An exposed stretch of β-sheet poses a mixed chemical problem. Nonpolar side chains lie among charged groups and backbone atoms that are already well served by water, so a binder must cover the first while finding partners for whatever polar atoms it buries. The site considered here, made of strands and neighbouring loops, belongs to a ribonuclease HI family protein from Seleniivibrio.

Target sequence: MPKIDIYTDGASRGNPGHAACGFAVYADGVEIYTGKKYLGQATNNFAEYTAVIEAAKNHIVRDVQELNFFLDSELVVKQMKGEYKVKHPNIIPLKQELDAVLAGKKVTFTHVPRAMNKTADRLANEAIDEALG

The starting design is a helical minibinder of 89 residues: DEEKKVKSLLDKEDKKQLEKLEKKAEKEEKINARKFIKMLAKLLKKVAKRKKNQDVFAEGTLKLYKAASKGYSPKEIFKIMYEILKKLA

Here is the predicted structure of the unmutated complex.
């Protein structure tokens, strides 16, 4: 199987504000799939968690057993890795859902600079722009 | 006619690239299977973008990688790629 890398981003215009998520899926460095979803009113952290959940649930990678996630939020990466405690009541259910969706899979989470996450950021912002049209 | 349908997906440069890739597959040149699949995927991506069908592209590209991991020859991998083009037609 190729190495499956997934770049995700959540966007919110305000905190909370108009929010969306975006993601891009790569097989051995080749972008094979992208997704985006408008979320309505949400915080940035809510959008970032939802982006990973939506990416993990999509039909292209649903049955893939080894997934490598890349995010531009160091805090969120550390929370997903279990290095930081999730305390916010709106995020706790998302962390639980994420853990359930990824159960039994070999998963990594890696922080990347924002410059390395432009595709996912663009997709999230496109989803907001299309919703506000 | 499926051949006409596939040809309608391709501009002149795409047809030249398809022919080049077919010749590489027929000669069974020493090429890394992952490199060969990346070349095939670049062609497929251009076609899939024009047809707005990323599902067929994503599923097809993963199928090419699975075939290589099972030891399929460049000829067999090229045939699978051609079947993906037919789906996009």
């Amino acid at each position: 199987m190729p190495k499956i890398d997934i770049y995700t981003d959540g966007a919110s215009r305000g905190n909370p504000g108009h929010a969306a998520c975006g993601f891009a899926v790569y097989a051995d460095g080749v972008e094979i799939y992208t997704g985006k979803k408008y979320l309505g009113q949400a915080t940035n952290n809510f959008a970032e968690y939802t982006a990973v959940i939506e990416a993990a649930k999509n039909h292209i990678v649903r049955d893939v057993q080894e997934l490598n996630f890349f995010l531009d939020s160091e805090l969120v990466v550390k929370q997903m890795k279990g290095e930081y405690k999730v305390k916010h009541p709106n995020i706790i259910p998302l962390k639980q859902e994420l853990d359930a969706v990824l159960a039994g899979k070999k998963v990594t989470f890696t922080h990347v600079p924002r410059a390395m996450n432009k595709t996912a950021d663009r997709l999230a912002n496109e989803a907001i722009d299309e919703a506000l049209g | 006619d499926e051949e006409k349908k596939v040809k309608s997906l391709l501009d002149k440069e795409d047809k030249k690239q398809l022919e080049k890739l077919e010749k590489k597959a027929e000669k069974e040149e020493k090429i890394n299977a992952r490199k060969f699949i990346k070349m095939l995927a670049k062609l497929l991506k251009k076609v899939a973008k024009r047809k707005k069908n990323q599902d067929v592209f994503a599923e097809g590209t993963l199928k090419l990688y699975k075939a290589a991991s099972k030891g399929y020859s460049p000829k067999e991998i090229f045939k699978i790629m051609y079947e993906i083009l037919k789906k996009l037609a």

All structures and binding outcomes described here come from computational prediction, with no experimental measurement.

At the start, the binder's third helix offers Arg34, Lys38 and Lys45 to an acidic stretch containing target Asp28 and Glu31. Its fourth helix gathers Phe57, Ala58, Thr61 and Leu62 around target Ile32. To either side, binder Gln54 hydrogen-bonds to target Thr34, and binder Tyr65 rests against target Pro2 and Asp28. Mutations are always in the binder. Each variant is made from and compared with the parent, the best design so far, and its mutations are carried forward only if it becomes the new parent.

## Variant 1: positions 54 and 65

Gln54→His + Tyr65→Trp is predicted to weaken binding greatly. Histidine may not reproduce glutamine's hydrogen bonds to target Thr34, and tryptophan may be too bulky beside target Pro2 and Asp28. The binder cannot be placed reliably, so both explanations are conjecture.

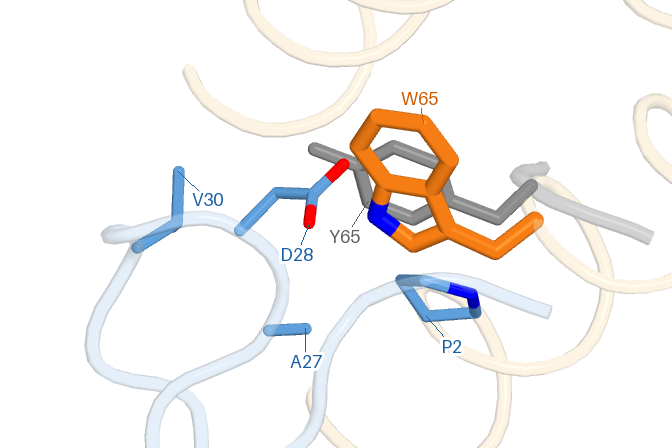
Tyr65→Trp beside target Pro2, Ala27, Asp28 and Val30, with the old side chain gray, the new one orange and target residues blue. Dashes in these pictures mark polar contacts in a single prediction; the text follows the consensus of the predictions, so the two can differ.

## Variant 2: positions 45 and 57

With Lys45→Tyr + Phe57→Glu, predicted affinity decreases sharply. The first mutation removes the charge paired with target Glu31, while the second puts a carboxylate where a ring covered target Ile32. Either could be costly, but no dependable complex emerges to inspect.

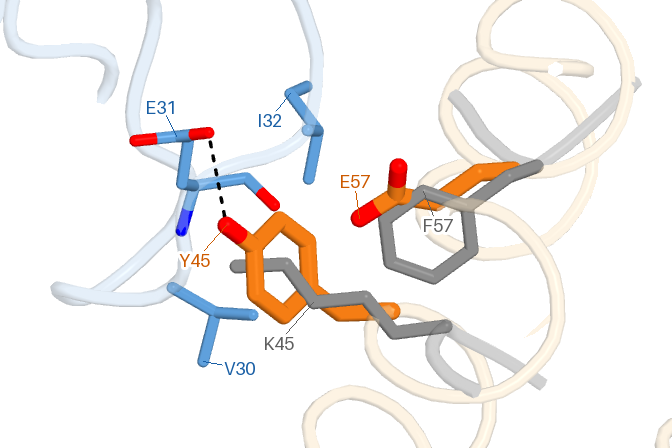
Lys45→Tyr + Phe57→Glu near target Val30, Glu31 and Ile32.

## Variant 3: position 61

Thr61→Val is predicted to strengthen binding, and this variant becomes the parent. Both side chains lie against target Ile32 and have nearly the same shape, but valine has a methyl group in place of the hydroxyl. That probably avoids the cost of stripping water from a polar group beside a hydrocarbon. Binder Asp55 also gains a hydrogen bond to target Tyr33.

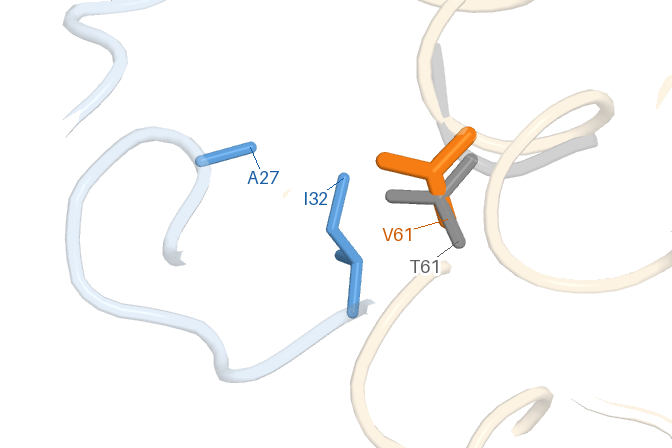
Thr61→Val with target Ala27 and Ile32.

## Variant 4: position 54

Gln54→Leu brings a large decrease in predicted affinity. Glutamine lies against target Tyr33 and hydrogen-bonds to the backbone and side chain of Thr34, whereas leucine only grazes target Ile32. Hydrogen bonds from binder Asp55 and Tyr65 disappear too. The amide appears to anchor this end of the helix in a way a hydrocarbon cannot.

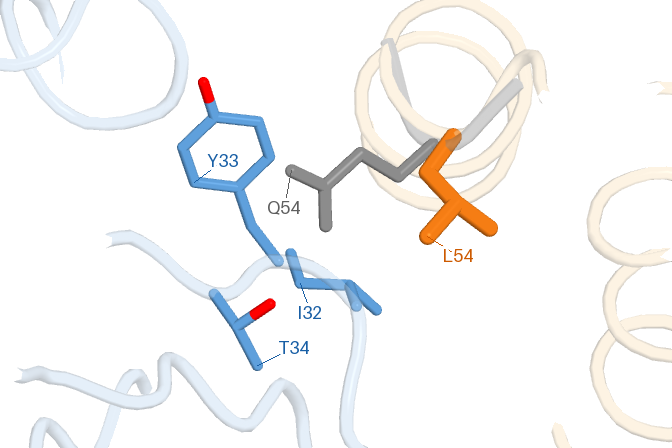
Gln54→Leu alongside target Ile32, Tyr33 and Thr34.

## Variant 5: positions 45 and 57

Predicted affinity increases with Lys45→Arg + Phe57→Leu, and both mutations are carried forward. The parent's lysine hardly reaches target Val30 and Glu31. Arginine lies along both, forming a salt bridge with Glu31 and a hydrogen bond to its backbone, a combination well suited to the broad guanidinium group. Leucine keeps the contact with target Ile32, and binder Ala41 and Lys42 settle against target Val30. The visible gains centre on the third helix, but the contributions of the mutations cannot be separated.

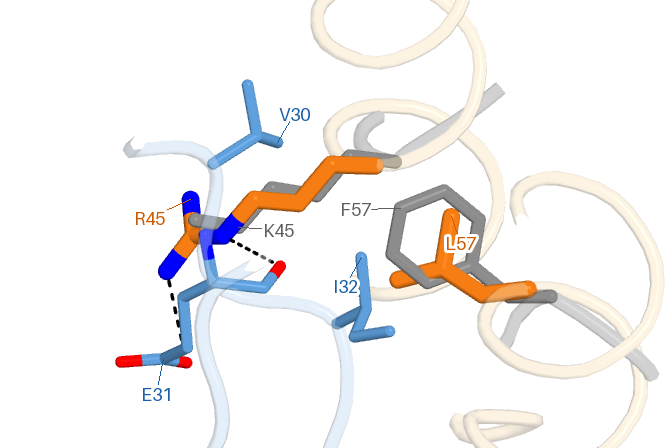
Lys45→Arg + Phe57→Leu with target Val30, Glu31 and Ile32.

## Variant 6: positions 45 and 58

Arg45→Lys + Ala58→Phe is predicted to weaken binding substantially. Lysine still touches target Val30 and Glu31 but loses the salt bridge and backbone hydrogen bond. Alanine fits among target Ile32, Tyr33 and Ile60, of which phenylalanine reaches only Ile60. Binder Leu62 also leaves target Ile32, suggesting that the ring props the helix away.

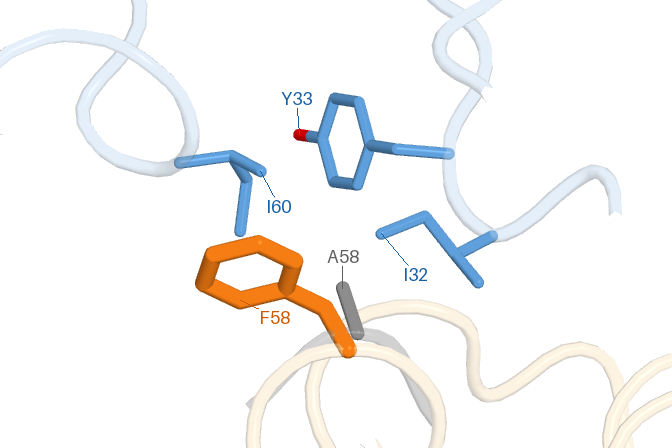
Ala58→Phe among target Ile32, Tyr33 and Ile60.

## Variant 7: positions 45 and 61

Predicted affinity decreases steeply for Arg45→Glu + Val61→Ala. Glutamate keeps contact with target Val30 but loses Glu31, which presumably repels it, and alanine scarcely reaches target Ile32. Binder Lys49 picks up a salt bridge to target Glu31, evidently too little compensation, while binder Lys38 and Tyr65 lose hydrogen bonds to target Asp28.

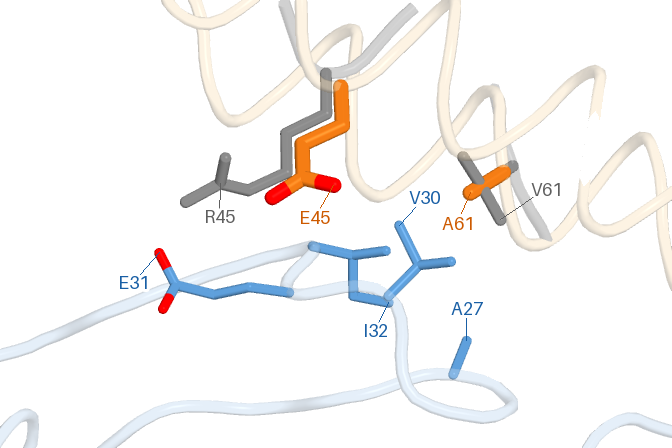
Arg45→Glu + Val61→Ala near target Val30, Glu31 and Ile32.

## Variant 8: position 34

Arg34→Met is predicted to weaken binding. Arginine forms a salt bridge with target Asp28, which the uncharged methionine merely brushes. In this parent, the charge pair seems to make a useful contribution.

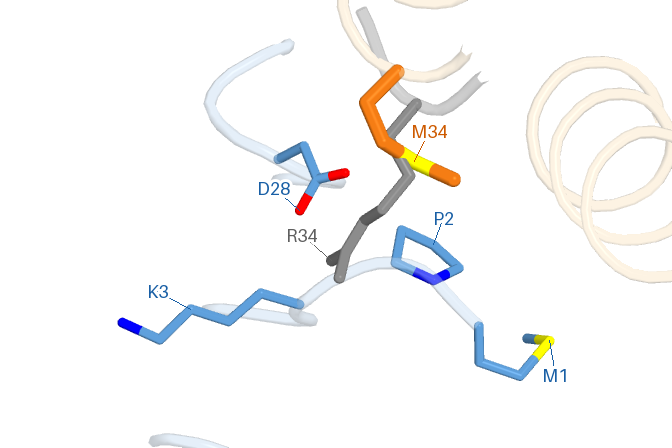
Arg34→Met beside target Met1, Pro2, Lys3 and Asp28.

## Variant 9: positions 54 and 65

For Gln54→Ser + Tyr65→Trp, the prediction is much weaker binding. Serine still touches target Tyr33 but loses the hydrogen bonds to Thr34, probably because it is too short. Tryptophan covers target Pro2 and Asp28 without the hydrogen bond that the parent's tyrosine makes to Asp28. At both positions, packing survives while polar pairing is lost.

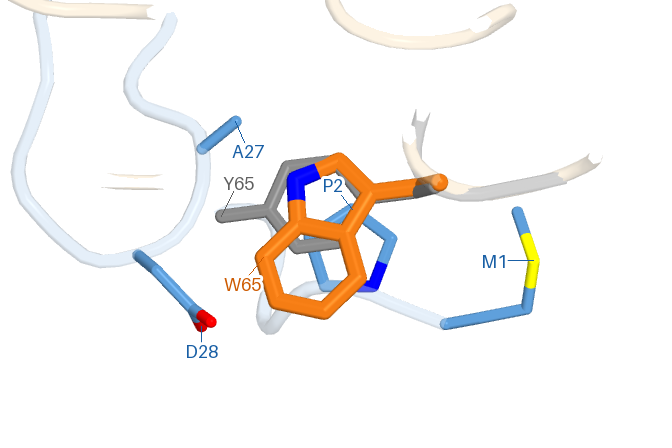
Tyr65→Trp with target Met1, Pro2, Ala27 and Asp28.

## Variant 10: positions 57 and 65

Leu57→Arg + Tyr65→Trp greatly decreases predicted affinity. A charge replaces the leucine against target Ile32, and the tyrosine bonded to target Asp28 is removed. Both changes look unfavorable, though the modelled arrangement is too uncertain to reveal new contacts.

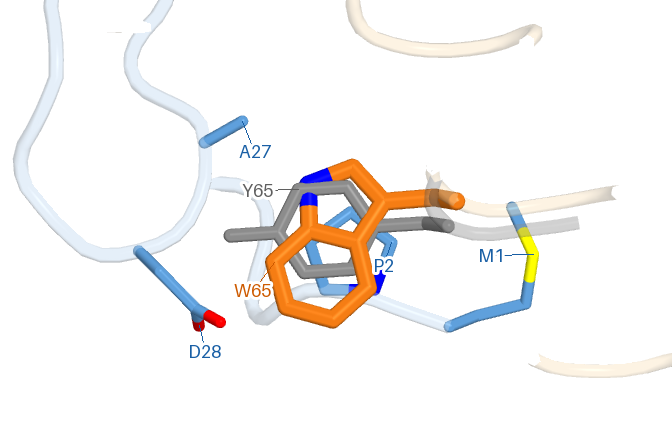
Tyr65→Trp in the neighbourhood of target Pro2 and Asp28.

## Variant 11: positions 42 and 55

Lys42→Arg + Asp55→Glu leaves predicted affinity essentially unchanged, so the parent stays. Glutamate retains the hydrogen bond to target His59 and adds packing and a hydrogen bond with Tyr33, while arginine largely loses lysine's contact with target Val30. The effects may cancel, or each may matter little.

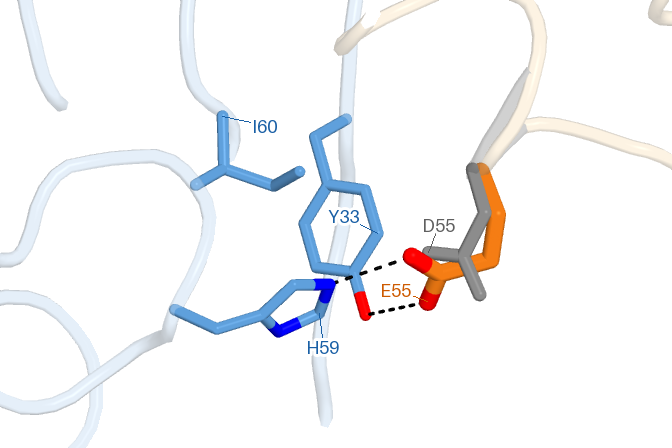
Asp55→Glu near target Tyr33, His59 and Ile60.

## Variant 12: positions 9 and 65

Leu9→Ile + Tyr65→Gln is predicted to strengthen binding, giving a new parent. Like tyrosine, glutamine touches target Pro2 and hydrogen-bonds to Asp28, but it also bonds to the backbone of target Lys3. An amide can donate and accept at once, which suits such bridging.

Nearby, binder Leu62 meets target Val64, binder Lys66 meets target Pro2, and binder Ser69 hydrogen-bonds to the backbone of target Met1, while binder Lys38 and Lys42 give up contacts. Position 9, in the first helix, has no persistent target contact before or after, so glutamine is the likelier cause, although it is not tested alone.

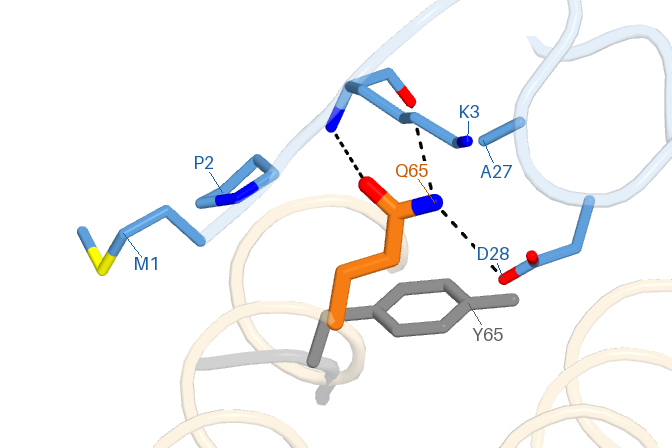
Tyr65→Gln among target Met1, Pro2, Lys3 and Asp28.

## Variant 13: positions 41 and 65

With Ala41→Phe + Gln65→Leu, predicted affinity decreases sharply. Phenylalanine touches target Val30, as alanine does. Leucine retains target Pro2, but the hydrogen bonds to Lys3 and Asp28 vanish, along with the newly gained contacts of binder Leu62, Lys66 and Ser69. Losing the amide is a plausible cause, and bulk at position 41 may contribute.

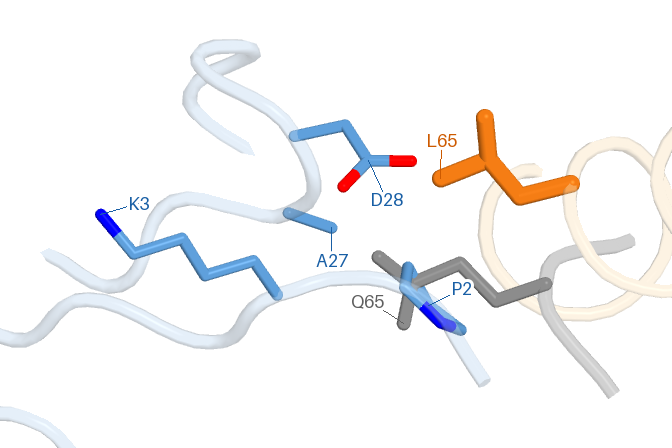
Gln65→Leu with target Pro2, Lys3, Ala27 and Asp28.

## Variant 14: positions 30 and 59

Lys30→Asp + Glu59→Arg is predicted to weaken binding greatly. Direct contacts do not explain this: before and after, binder position 30 sits in a loop without lasting target contact, and position 59 only skims target His59. The charge reversals may shift the binder indirectly, since its Arg45 loses the salt bridge to target Glu31 and several other contacts rearrange.

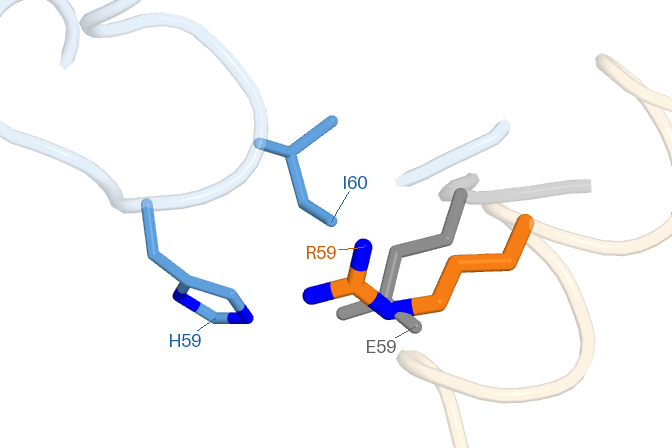
Glu59→Arg beside target His59 and Ile60.

## Variant 15: position 45

A large decrease in predicted affinity follows Arg45→Met. Methionine makes only glancing contact with target Val30 and Glu31, without the salt bridge or backbone hydrogen bond. Farther away, binder Gln65 loses its bond to target Lys3. This single mutation isolates the value of the arginine and suggests that a long side chain cannot stand in for its charged tip.

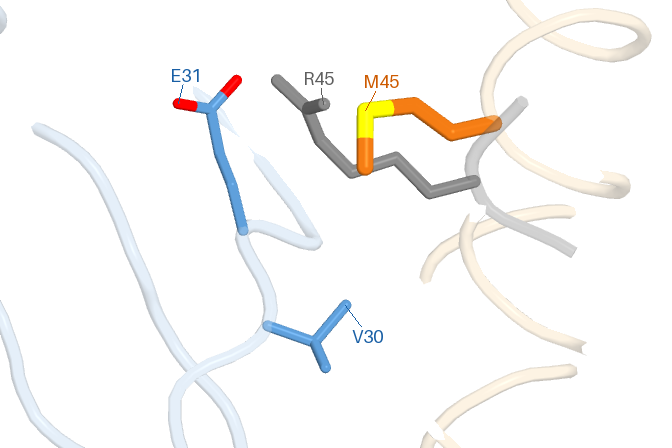
Arg45→Met next to target Val30 and Glu31.

## Variant 16: positions 54 and 65

Binding is predicted to weaken considerably with Gln54→Asn + Gln65→His. Asparagine, one methylene shorter, still reaches target Tyr33 and the backbone of Thr34 but misses the threonine side chain. Histidine keeps target Pro2 while losing the bonds to Lys3 and Asp28. Polarity alone appears insufficient without suitable reach and geometry.

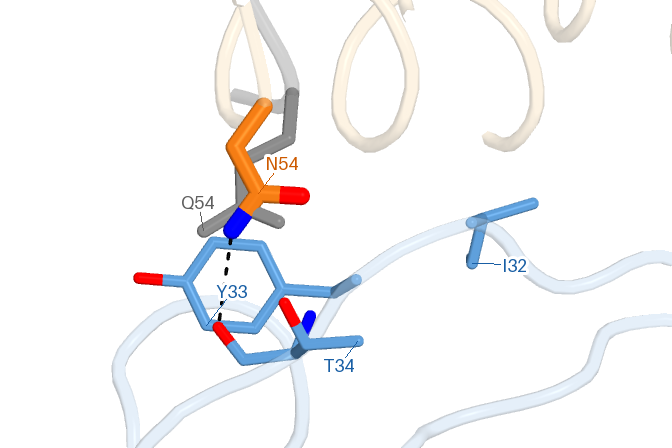
Gln54→Asn alongside target Ile32, Tyr33 and Thr34.

## Variant 17: positions 41 and 57

Ala41→Leu + Leu57→Gln decreases predicted affinity by a wide margin. Despite its size, leucine makes less contact with target Val30 than alanine does. Glutamine trades packing against target Ile32 for a hydrogen bond to its backbone. Either change may displace the helices, as binder Arg45 loses its salt bridge and binder Ala58 leaves target Tyr33.

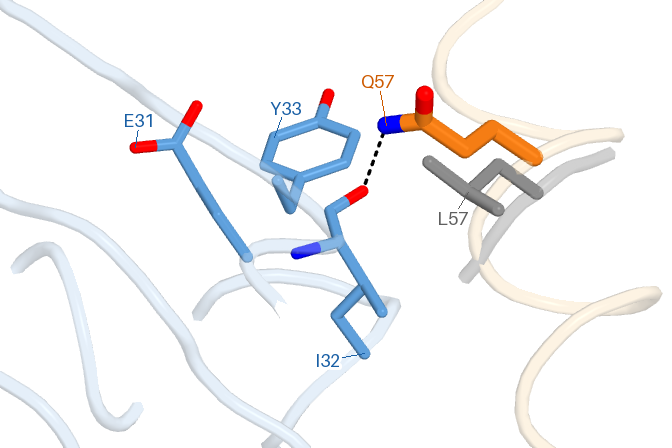
Leu57→Gln with target Glu31, Ile32 and Tyr33.

## Variant 18: positions 59 and 61

Glu59→Asp + Val61→Ala is predicted to weaken binding severely, and no trustworthy placement results. The parent's Glu59 only brushes the target, whereas its Val61 covers target Ile32. Lost nonpolar packing is therefore a reasonable, unconfirmed explanation.

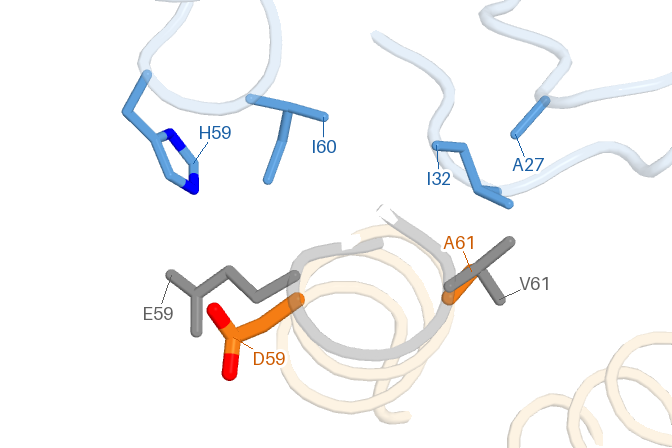
Glu59→Asp + Val61→Ala near target Ile32, His59 and Ile60.

## Variant 19: positions 45 and 66

Predicted affinity decreases greatly with Arg45→Asn + Lys66→Ile. Asparagine lacks the length and charge with which arginine engages target Glu31, and isoleucine replaces a lysine resting on target Pro2. The complex is too uncertain to show which contacts survive.

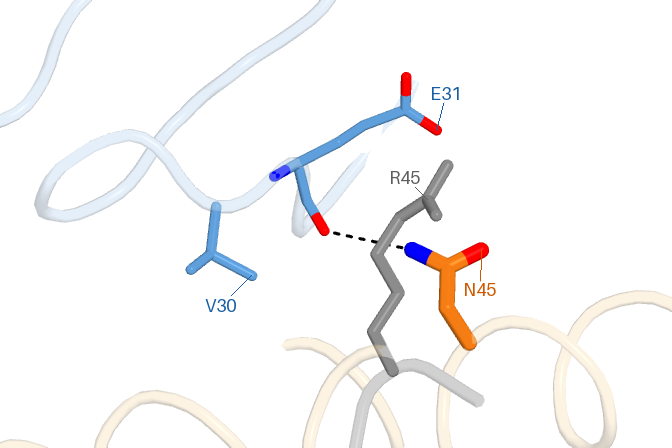
Arg45→Asn beside target Val30 and Glu31.

## What the target asks of a binder

The best design overall is variant 12, which carries Leu9→Ile + Lys45→Arg + Phe57→Leu + Thr61→Val + Tyr65→Gln. Its interface is modelled with confidence, and it is predicted to bind far more strongly than the starting design.

Final sequence: DEEKKVKSILDKEDKKQLEKLEKKAEKEEKINARKFIKMLAKLLRKVAKRKKNQDVLAEGVLKLQKAASKGYSPKEIFKIMYEILKKLA

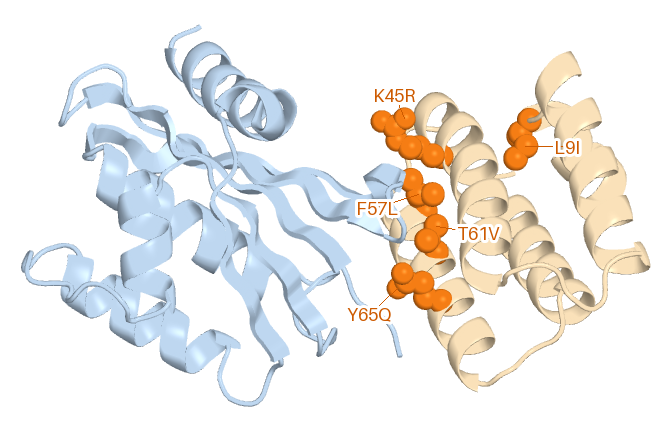
The final complex, with the target pale blue, the binder pale orange and side chains that differ from the start as orange spheres.

The predictions favor a compact nonpolar centre around target Ile32, formed by binder Leu57, Ala58, Val61 and Leu62, with Ala41 against target Val30. Variants with a charged or polar residue at 57, bulk at 41 or 58, or alanine at 61 all fare poorly, though each carries a second mutation.

Around this centre, they favor long polar side chains that engage both backbone and side-chain atoms. Binder Arg45 does so at target Glu31, binder Gln54 at target Thr34, and binder Gln65 between target Lys3 and Asp28. Single mutations support the first two most directly. At the rim, binder Asp55 pairs with target His59, and binder Lys66 and Ser69 hold the target's N-terminus.

The predictions discourage shortening the polar anchors, replacing them with nonpolar or aromatic groups, or removing positive charge opposite the target's acidic stretch. They also counsel caution with charge reversals, even at positions that make little contact.